# Mutating a minibinder against a phage tail domain-containing protein

The exposed edge of a β-sheet poses a double chemical problem. A partner must replace the water on its backbone with well-aligned hydrogen bonds, while fitting side chains among the surrounding hydrophobic and charged groups. Here the edge belongs to a phage tail domain-containing protein from Bacillaceae, possibly a single domain of it, and the partner is a 63-residue minibinder. All structures and binding outcomes described here are computed predictions, not measurements.

Target sequence: MTTWTDFARVRETMYNNRVYDAFKIYNAGNIPIHPFEEELKIIIYNVEGSTSSFELQNTTNGSLFKVNEAVPNTVVIELDGPRIKKDGLAYLRNTNRKYIELSPGMNDFKITGATRADFQFIFRFYYR

Starting binder: QRYGARLAIVRVRLGPGGVHLIAEYRDAPPAPPRRPRPPPDNPADLPDWLEQEALVAEYRARR

Backbone model:
Amino acid sequence: MTTWTDFARVRETMYNNRVYDAFKIYNAGNIPIHPFEEELKIIIYNVEGSTSSFELQNTTNGSLFKVNEAVPNTVVIELDGPRIKKDGLAYLRNTNRKYIELSPGMNDFKITGATRADFQFIFRFYYR
Amino acid sequence: QRYGARLAIVRVRLGPGGVHLIAEYRDAPPAPPRRPRPPPDNPADLPDWLEQEALVAEYRARR
Repeated sequence: MTTWTDFARVRETMYNNRVYDAFKIYNAGNIPIHPFEEELKIIIYNVEGSTSSFELQNTTNGSLFKVNEAVPNTVVIELDGPRIKKDGLAYLRNTNRKYIELSPGMNDFKITGATRADFQFIFRFYYR
Repeated sequence: QRYGARLAIVRVRLGPGGVHLIAEYRDAPPAPPRRPRPPPDNPADLPDWLEQEALVAEYRARR
């Protein structure tokens, strides 16, 4: 059961016996979220198995962020609106200079170039 | 106009054990006023900062 309240939490856990490279992010609003217009922060960390590049793609709308070098597991990459940071320092030249957007509703994400990664998505969503 | 602003905080762990996702959705306080971001103090960061500003300006010119 999923509810919208001041203090409600929704926990969703999926397990299987295969390596997963995909997950879903739900924008419950009806307005698209663009990092240059709205609050959208994505933190990428605990990346494993990255040897040459790392990609995070929203396949629902085709937006794709790419790091053009290996990402060690000690590195934290942050997409804070238009500001892309690596370990707190501005980081654009080793990326594809593109940004992730969230469509209204369910957004299907896929990673490439790693065997493991953790994420935190922080965003506001709205209705019109 | 926009109504009913809410905050989503979603944590994802993705890897050999599968996908573990915890989503928290709550009412949010009003967003703080947006402030112009100052240039970085460290000159090594300035080229990337300037390119990020140019990307934002280009986006706004098209929209």

Initially, the binder's first strand pairs with the target from Ala117 to Phe125, its second strand lies near target Arg9 to Met14, and its helix covers target Phe36, Arg83 and Leu92. Each candidate carries mutations in the binder and is compared with the parent, the best design so far.

## Leucine 7 to alanine and leucine 14 to alanine

This candidate comes out behind the parent in the prediction. Both positions lie in the binder's first strand, where Leu7 only grazes the target. Ala14 keeps its backbone bond to target Ala117 and still meets Phe23 and Ile111, but no longer reaches Tyr20, Asp21 or Ala22. That lost packing is the likelier cause, although neither mutation is tested alone.

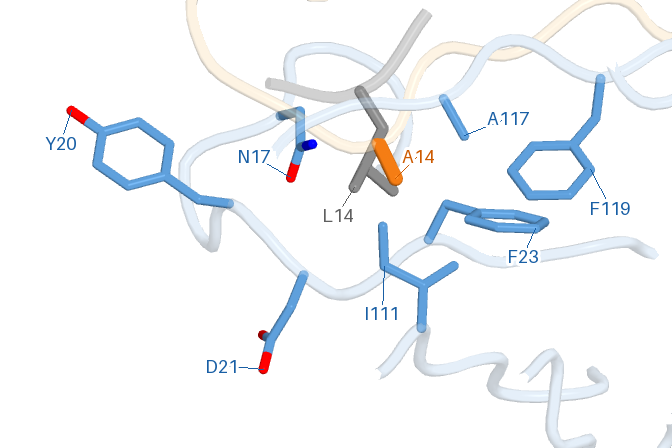
Binder leucine 14 to alanine near target Tyr20, Phe23 and Ile111, with the old side chain gray, the new one orange and target residues blue. The close-ups each come from a single predicted structure, whose polar contacts are dashed; the text follows the consensus of the predictions, so the two can differ.

## Glycine 17 to aspartate

The prediction places this candidate level with the parent. In the loop between the binder's strands, glycine brushes target Tyr15, and aspartate brushes Asn16 as well. The carboxylate probably remains in water, where it costs and contributes little.

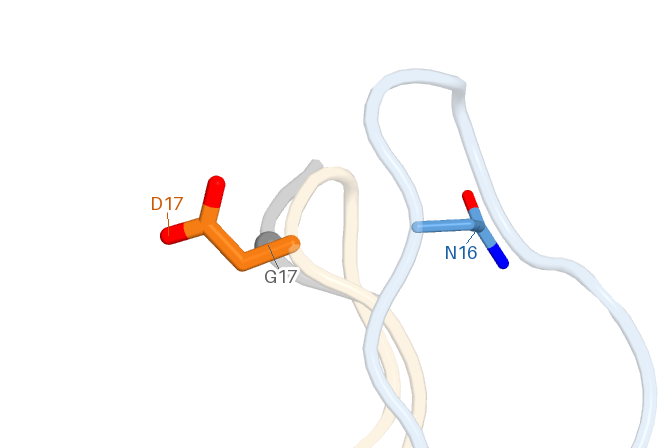
Binder glycine 17 to aspartate beside target Asn16.

## Isoleucine 9 to valine, alanine 23 to leucine, alanine 31 to serine and glutamate 53 to lysine

Together these mutations leave the prediction about unchanged. In the binder's strands, Val9 preserves packing on target Gln120 and Ile122, and Leu23 gains a backbone bond to target Arg11. The loop residue Ser31 trades packing on target Arg124 for a hydrogen bond, while helical Lys53 forfeits the salt bridge to target Arg83. Gains and losses may cancel.

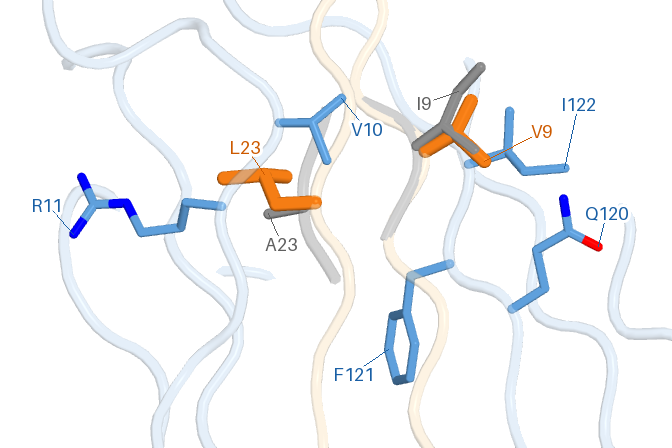
Binder alanine 23 to leucine and isoleucine 9 to valine, with target Arg11, Gln120 and Ile122.

## Valine 10 to leucine and valine 12 to tyrosine

Here the candidate comes out far behind in the prediction. The binder's first-strand valines pack on target Ile25, Phe23 and Phe119. Their replacements keep the backbone pairing and reach further, Leu10 to target Phe123 and Tyr12 to target Lys24 and Ile25, so lost contacts at these positions cannot explain the result. The larger side chains may crowd the interface, or leucine may favor a strand less than β-branched valine does.

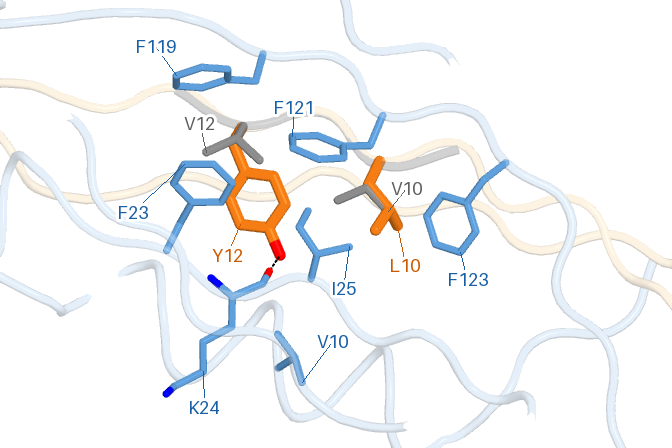
Binder valine 10 to leucine and valine 12 to tyrosine among target Phe23, Ile25, Phe119 and Phe123.

## Proline 16 to aspartate, alanine 23 to methionine, arginine 34 to alanine and glutamate 51 to arginine

The parent stays ahead of this candidate in the prediction. Binder Asp16 gains a salt bridge to target Arg116, while Met23 and Ala34 make little or no contact. On the helix, Arg51 replaces a salt bridge to target Arg97 with like charges in close proximity, a plausible but unisolated penalty. Binder Arg6 also loses its backbone bond to target Phe125.

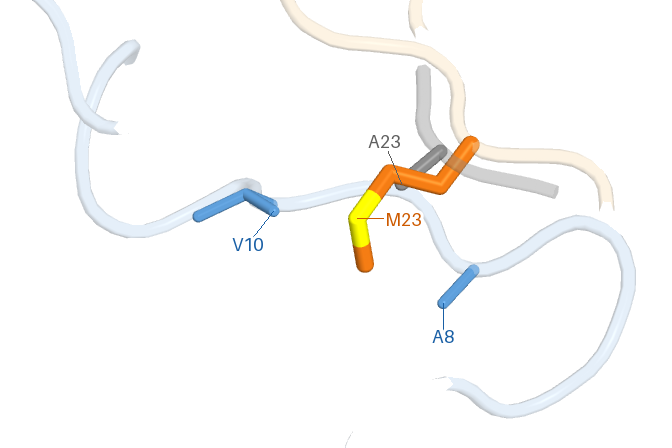
Binder alanine 23 to methionine near target Ala8 and Val10.

## Alanine 23 to methionine and tyrosine 25 to leucine

Neither candidate nor parent pulls ahead in the prediction. These second-strand positions previously made only glancing contact. Now binder Met23 and Leu25 form backbone bonds to target Glu12 and Val10, respectively, and both pack on target Phe125. Binder Arg2 and Ala5 leave target Tyr126, perhaps offsetting the gain.

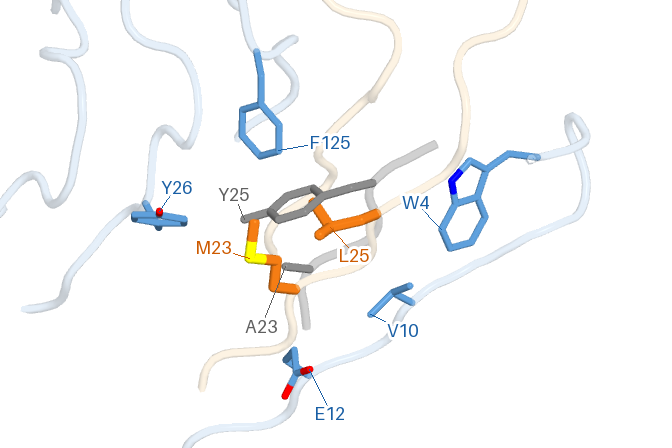
Binder alanine 23 to methionine and tyrosine 25 to leucine, with target Val10, Glu12 and Phe125.

## Tyrosine 3 to histidine and proline 16 to alanine

These loop mutations come out even with the parent in the prediction. Binder His3 retains the bond to target Tyr127, which involves only backbone atoms. Ala16 gives up proline's packing on target Arg116, suggesting that this contact is dispensable.

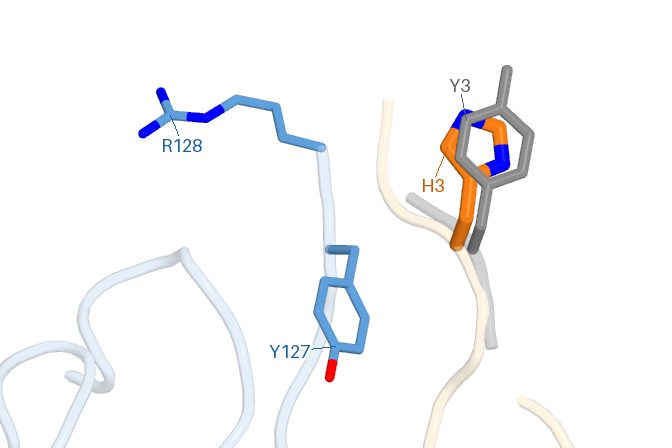
Binder tyrosine 3 to histidine beside target Tyr127 and Arg128.

## Proline 32 to arginine and glutamate 51 to aspartate

Again the prediction shows essentially no change. Binder Arg32, at a loop position formerly out of contact, only skims target Glu39. The shorter Asp51 stops packing on target Leu92 and Arg97 but preserves the salt bridge to the latter, so the extra length appears unnecessary.

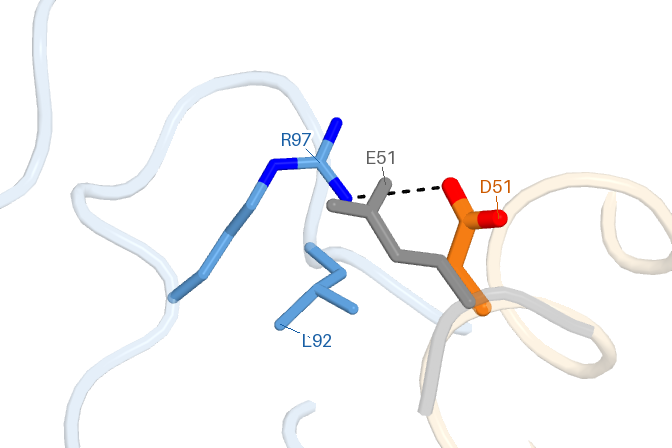
Binder glutamate 51 to aspartate near target Leu92 and Arg97.

## Valine 10 to proline, proline 29 to tyrosine, glutamate 53 to arginine and tyrosine 59 to valine

In the prediction, this combination falls behind the parent. Binder Tyr29 loses the backbone-mediated bond to target Arg124, Arg53 the salt bridge to target Arg83, and Val59 the contacts with target His34, Phe36 and Glu37. Pro10 still bonds to target Phe121, but proline lacks an amide hydrogen and generally suits a paired strand poorly. Any of these changes could contribute.

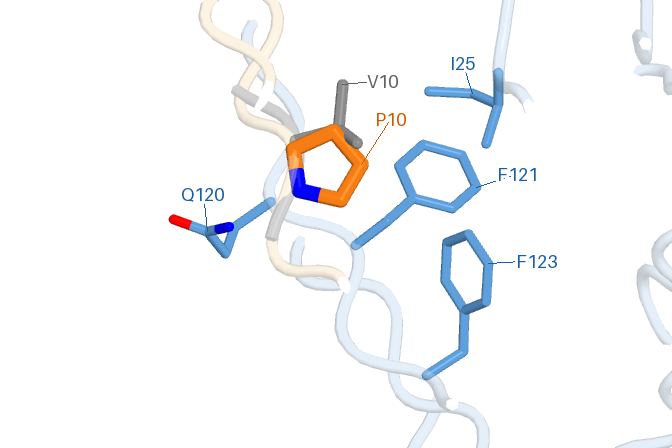
Binder valine 10 to proline among target Ile25, Gln120, Phe121 and Phe123.

## Arginine 2 to leucine and leucine 14 to isoleucine

The candidate ties with the parent in the prediction. Near the binder's amino terminus, Leu2 still packs on target Ile31 and Tyr126, but sheds both the attraction to Glu38 and the like-charge approach to Arg128. Binder Ile14 keeps target Tyr20, Asp21 and Ile111, exchanging Ala22 and Phe23 for Ala117 and Phe119. A hydrocarbon of leucine's size apparently serves equally well there.

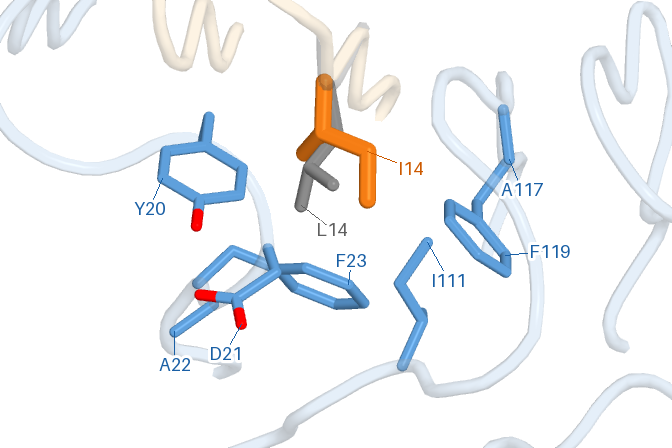
Binder leucine 14 to isoleucine among target Tyr20, Phe23, Ile111 and Phe119.

## Valine 19 to methionine, arginine 37 to tyrosine, glutamate 51 to tyrosine and tyrosine 59 to leucine

This set comes out neither ahead nor behind in the prediction. In the binder's second strand, Met19 swaps a backbone bond with target Met14 for bonds with Asn16 and Val19, and packs on target Val19 and Phe23. Binder Tyr37 and Leu59 lose steady contact, while Tyr51 packs on target Arg97 without a salt bridge. Either the strand compensates or these helix and loop contacts matter only modestly.

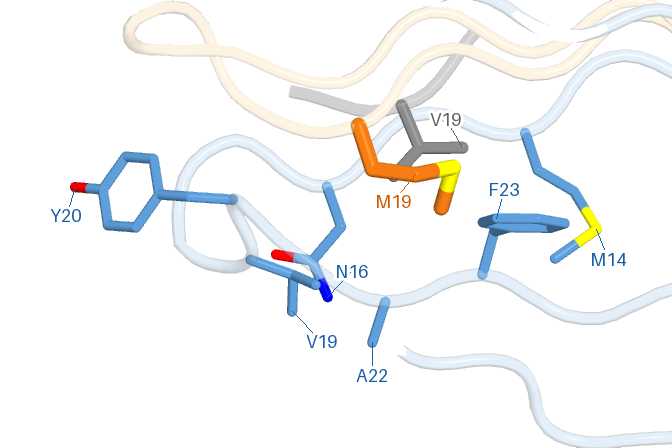
Binder valine 19 to methionine near target Met14, Asn16, Val19 and Phe23.

## Tyrosine 3 to isoleucine, arginine 13 to lysine, glycine 18 to aspartate and glutamate 51 to glutamine

The prediction puts this candidate far behind, with no reliable binding arrangement from which to read new contacts. In the parent, binder Tyr3 bonds to target Tyr127, Arg13 and Glu51 pair with target Asp118 and Arg97, and Gly18 grazes target Tyr20. Positions 3 and 51 have tolerated other residues, so suspicion falls tentatively on the shortened Lys13 or on losing a glycine that may help the hairpin turn.

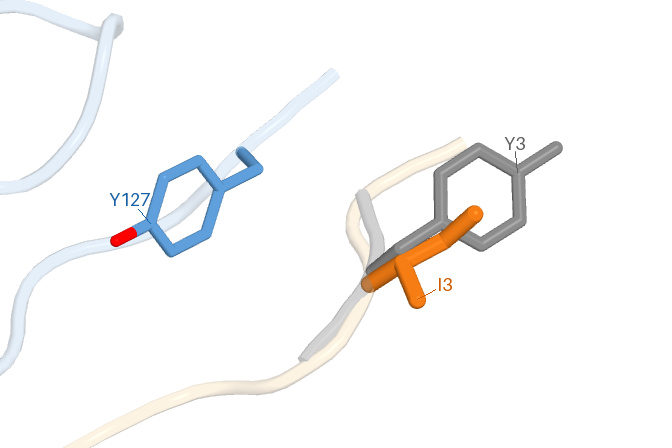
Binder tyrosine 3 to isoleucine with target Tyr127.

## Arginine 2 to aspartate

This single mutation comes out ahead in the prediction and is carried forward. Binder Asp2 gives up the packing on target Ile31 and Tyr126 and the salt bridge to Glu38, and lies loosely near target Arg128. Relief of repulsion seems insufficient as an explanation, since the Leu2 candidate also removed it and stayed level. A negative charge near Arg128 may help, though no salt bridge forms, as may a new backbone bond between binder Val19 and target Tyr15.

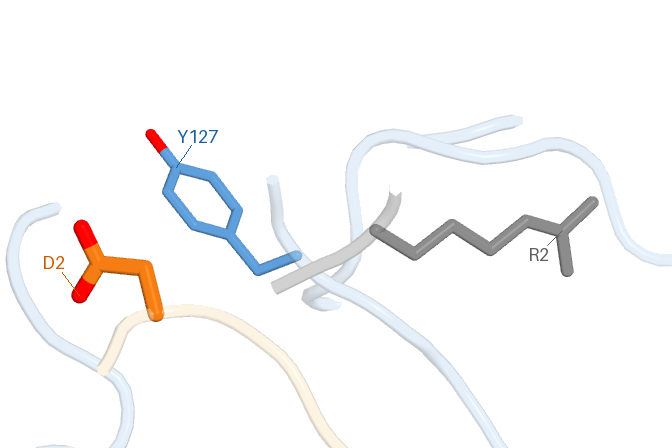
Binder arginine 2 to aspartate near target Tyr127, with the old binder laid onto the new pose.

## Glutamine 1 to methionine

Against the new parent, the prediction holds steady. The binder's terminal glutamine has no persistent contact and methionine merely brushes target Arg128, probably too little to bury its hydrophobic side chain.

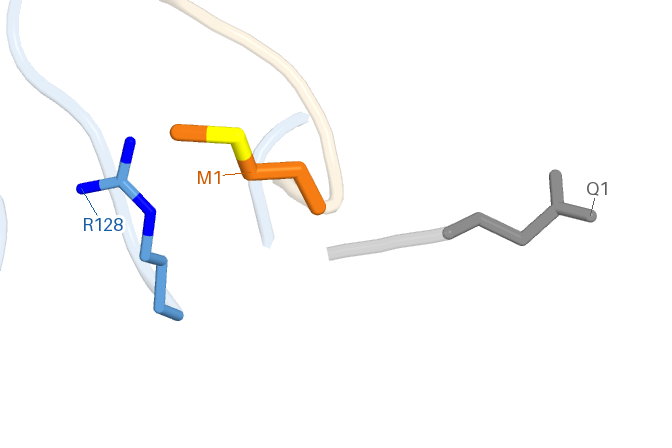
Binder glutamine 1 to methionine near target Arg128, with the old binder laid onto the new pose.

## Alanine 8 to isoleucine

The candidate comes out behind in the prediction. In the binder's first strand, Ile8 keeps alanine's backbone bond to target Phe123 and its packing on Phe123 and Phe125. However, binder Arg6 loses both its backbone bond and its packing with target Phe125. The added bulk seems to pry this end of the strand away.

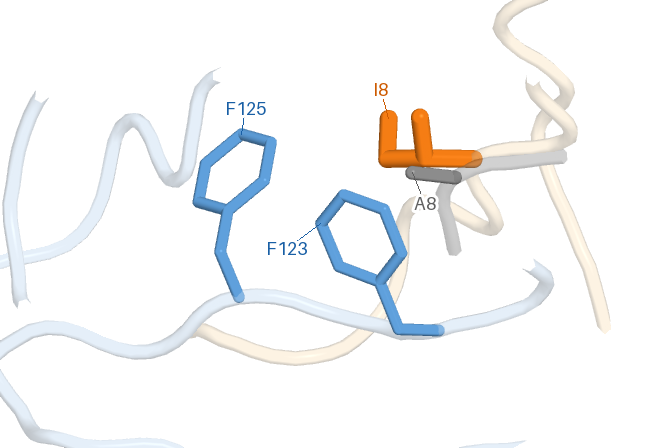
Binder alanine 8 to isoleucine against target Phe123 and Phe125.

## Alanine 5 to proline and alanine 8 to isoleucine

This pair also trails the parent in the prediction. In the binder's opening loop, Pro5 exchanges packing on target Tyr126 for a backbone-mediated bond to Arg124. Ile8 makes the same contacts as before, and binder Arg6 again detaches from target Phe125, reinforcing the inference that position 8 has little spare room.

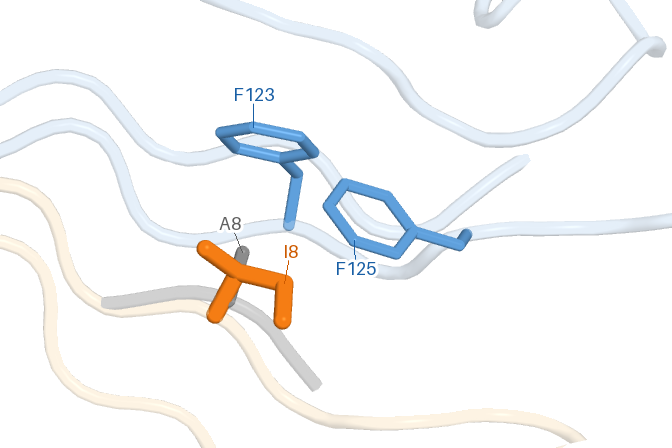
Binder alanine 8 to isoleucine beside target Phe123 and Phe125.

## Alanine 5 to proline, glycine 17 to aspartate, alanine 23 to isoleucine and glutamine 52 to isoleucine

This candidate comes out ahead in the prediction and becomes the parent, with all four mutations retained. Binder Pro5, Asp17 and Ile23 touch the target only lightly. Helical Ile52 packs on target Pro82 and Arg83 as glutamine did, but with a nonpolar surface that should be easier to bury. Salt bridges also appear from binder Arg34 to target Glu37 and Glu38, and from binder Arg60 to Glu37. No single mutation can be credited.

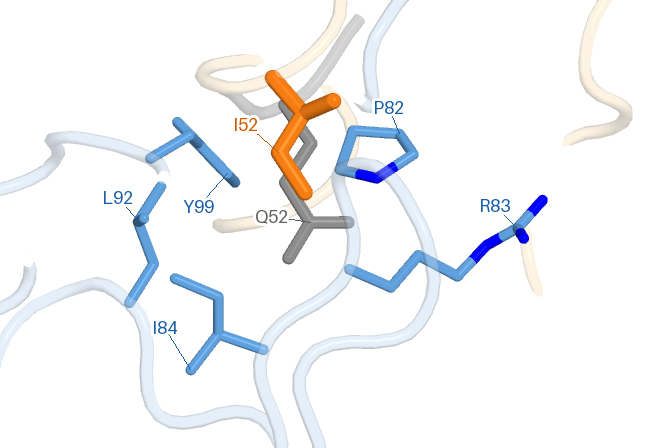
Binder glutamine 52 to isoleucine with target Pro82, Arg83 and Leu92.

## Tyrosine 3 to phenylalanine and proline 16 to arginine

The prediction cannot separate this candidate from the parent. Neither aromatic residue at binder position 3 holds a steady contact. Arg16 extends from the hairpin loop to form a salt bridge with target Glu48, but also presses against target Arg116, so attraction and repulsion may balance.

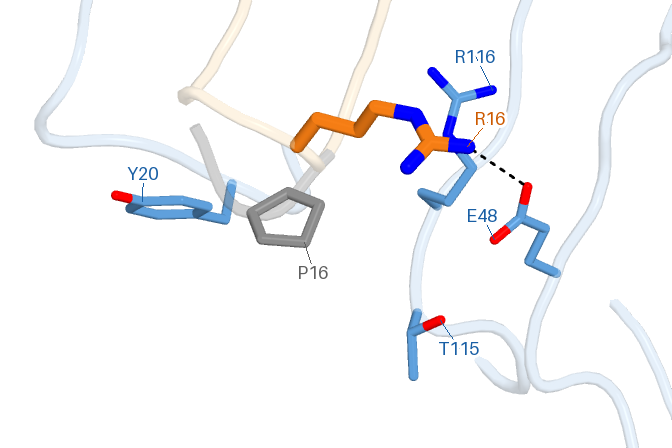
Binder proline 16 to arginine near target Glu48 and Arg116.

## Arginine 34 to tryptophan and aspartate 45 to glutamate

Ahead of the parent in the prediction, this candidate is carried forward with both mutations. In the binder's long loop, Trp34 surrenders the salt bridges to target Glu37 and Glu38, still packs on Glu37, and bonds to the backbone of Phe36 instead of Glu37. Helical Glu45 maintains the salt bridge to target Lys85. The indole may bury more surface, and glutamate generally favors helices more than aspartate does, but the contacts do not establish which matters.

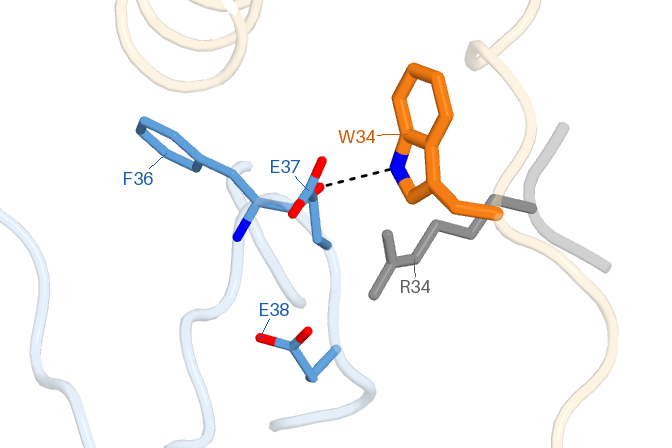
Binder arginine 34 to tryptophan beside target Phe36, Glu37 and Glu38.

## The resulting design

That candidate is the best overall and comes out far ahead of the starting binder, with a confidently predicted interface. It carries Asp2, Pro5, Asp17, Ile23, Trp34, Glu45 and Ile52.

Final binder: QDYGPRLAIVRVRLGPDGVHLIIEYRDAPPAPPWRPRPPPDNPAELPDWLEIEALVAEYRARR

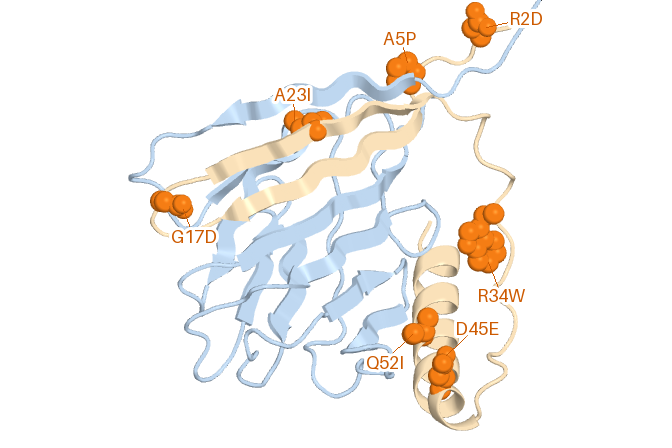
The final complex, with the target pale blue, the binder pale orange and side chains that differ from the start as orange spheres.

## What this target wants from a binder

The predictions favor a binder whose residues 6 to 14 pair, backbone to backbone, with the target from Ala117 to Phe125. Along that strand they favor alanine at position 8 against target Phe123 and Phe125, valines at 10 and 12 against target Ile25, Phe23 and Phe119, and leucine or isoleucine at 14 against target Tyr20 and Ile111. Binder positions 21 and 23 add backbone bonds to target Thr13 and Arg11.

On the helix, the favored design sets Ile52 against target Pro82 and Arg83, and Leu55, Val56 and Tyr59 against target Phe36. Binder Asp48 bonds to the backbone of target Tyr91 and Leu92, Glu45 and Glu51 meet target Lys85 and Arg97, and Arg60 and Arg63 meet target Glu37, which binder Trp34 also covers. Most of these contacts are not tested individually. At binder position 2, aspartate is preferred to arginine.

The predictions argue most directly against added bulk at binder position 8. On evidence from combined mutations, they also disfavor enlarging positions 10 and 12, proline at 10, alanine at 14, a positive charge facing target Arg97, and disturbing Arg13 and Gly18 together.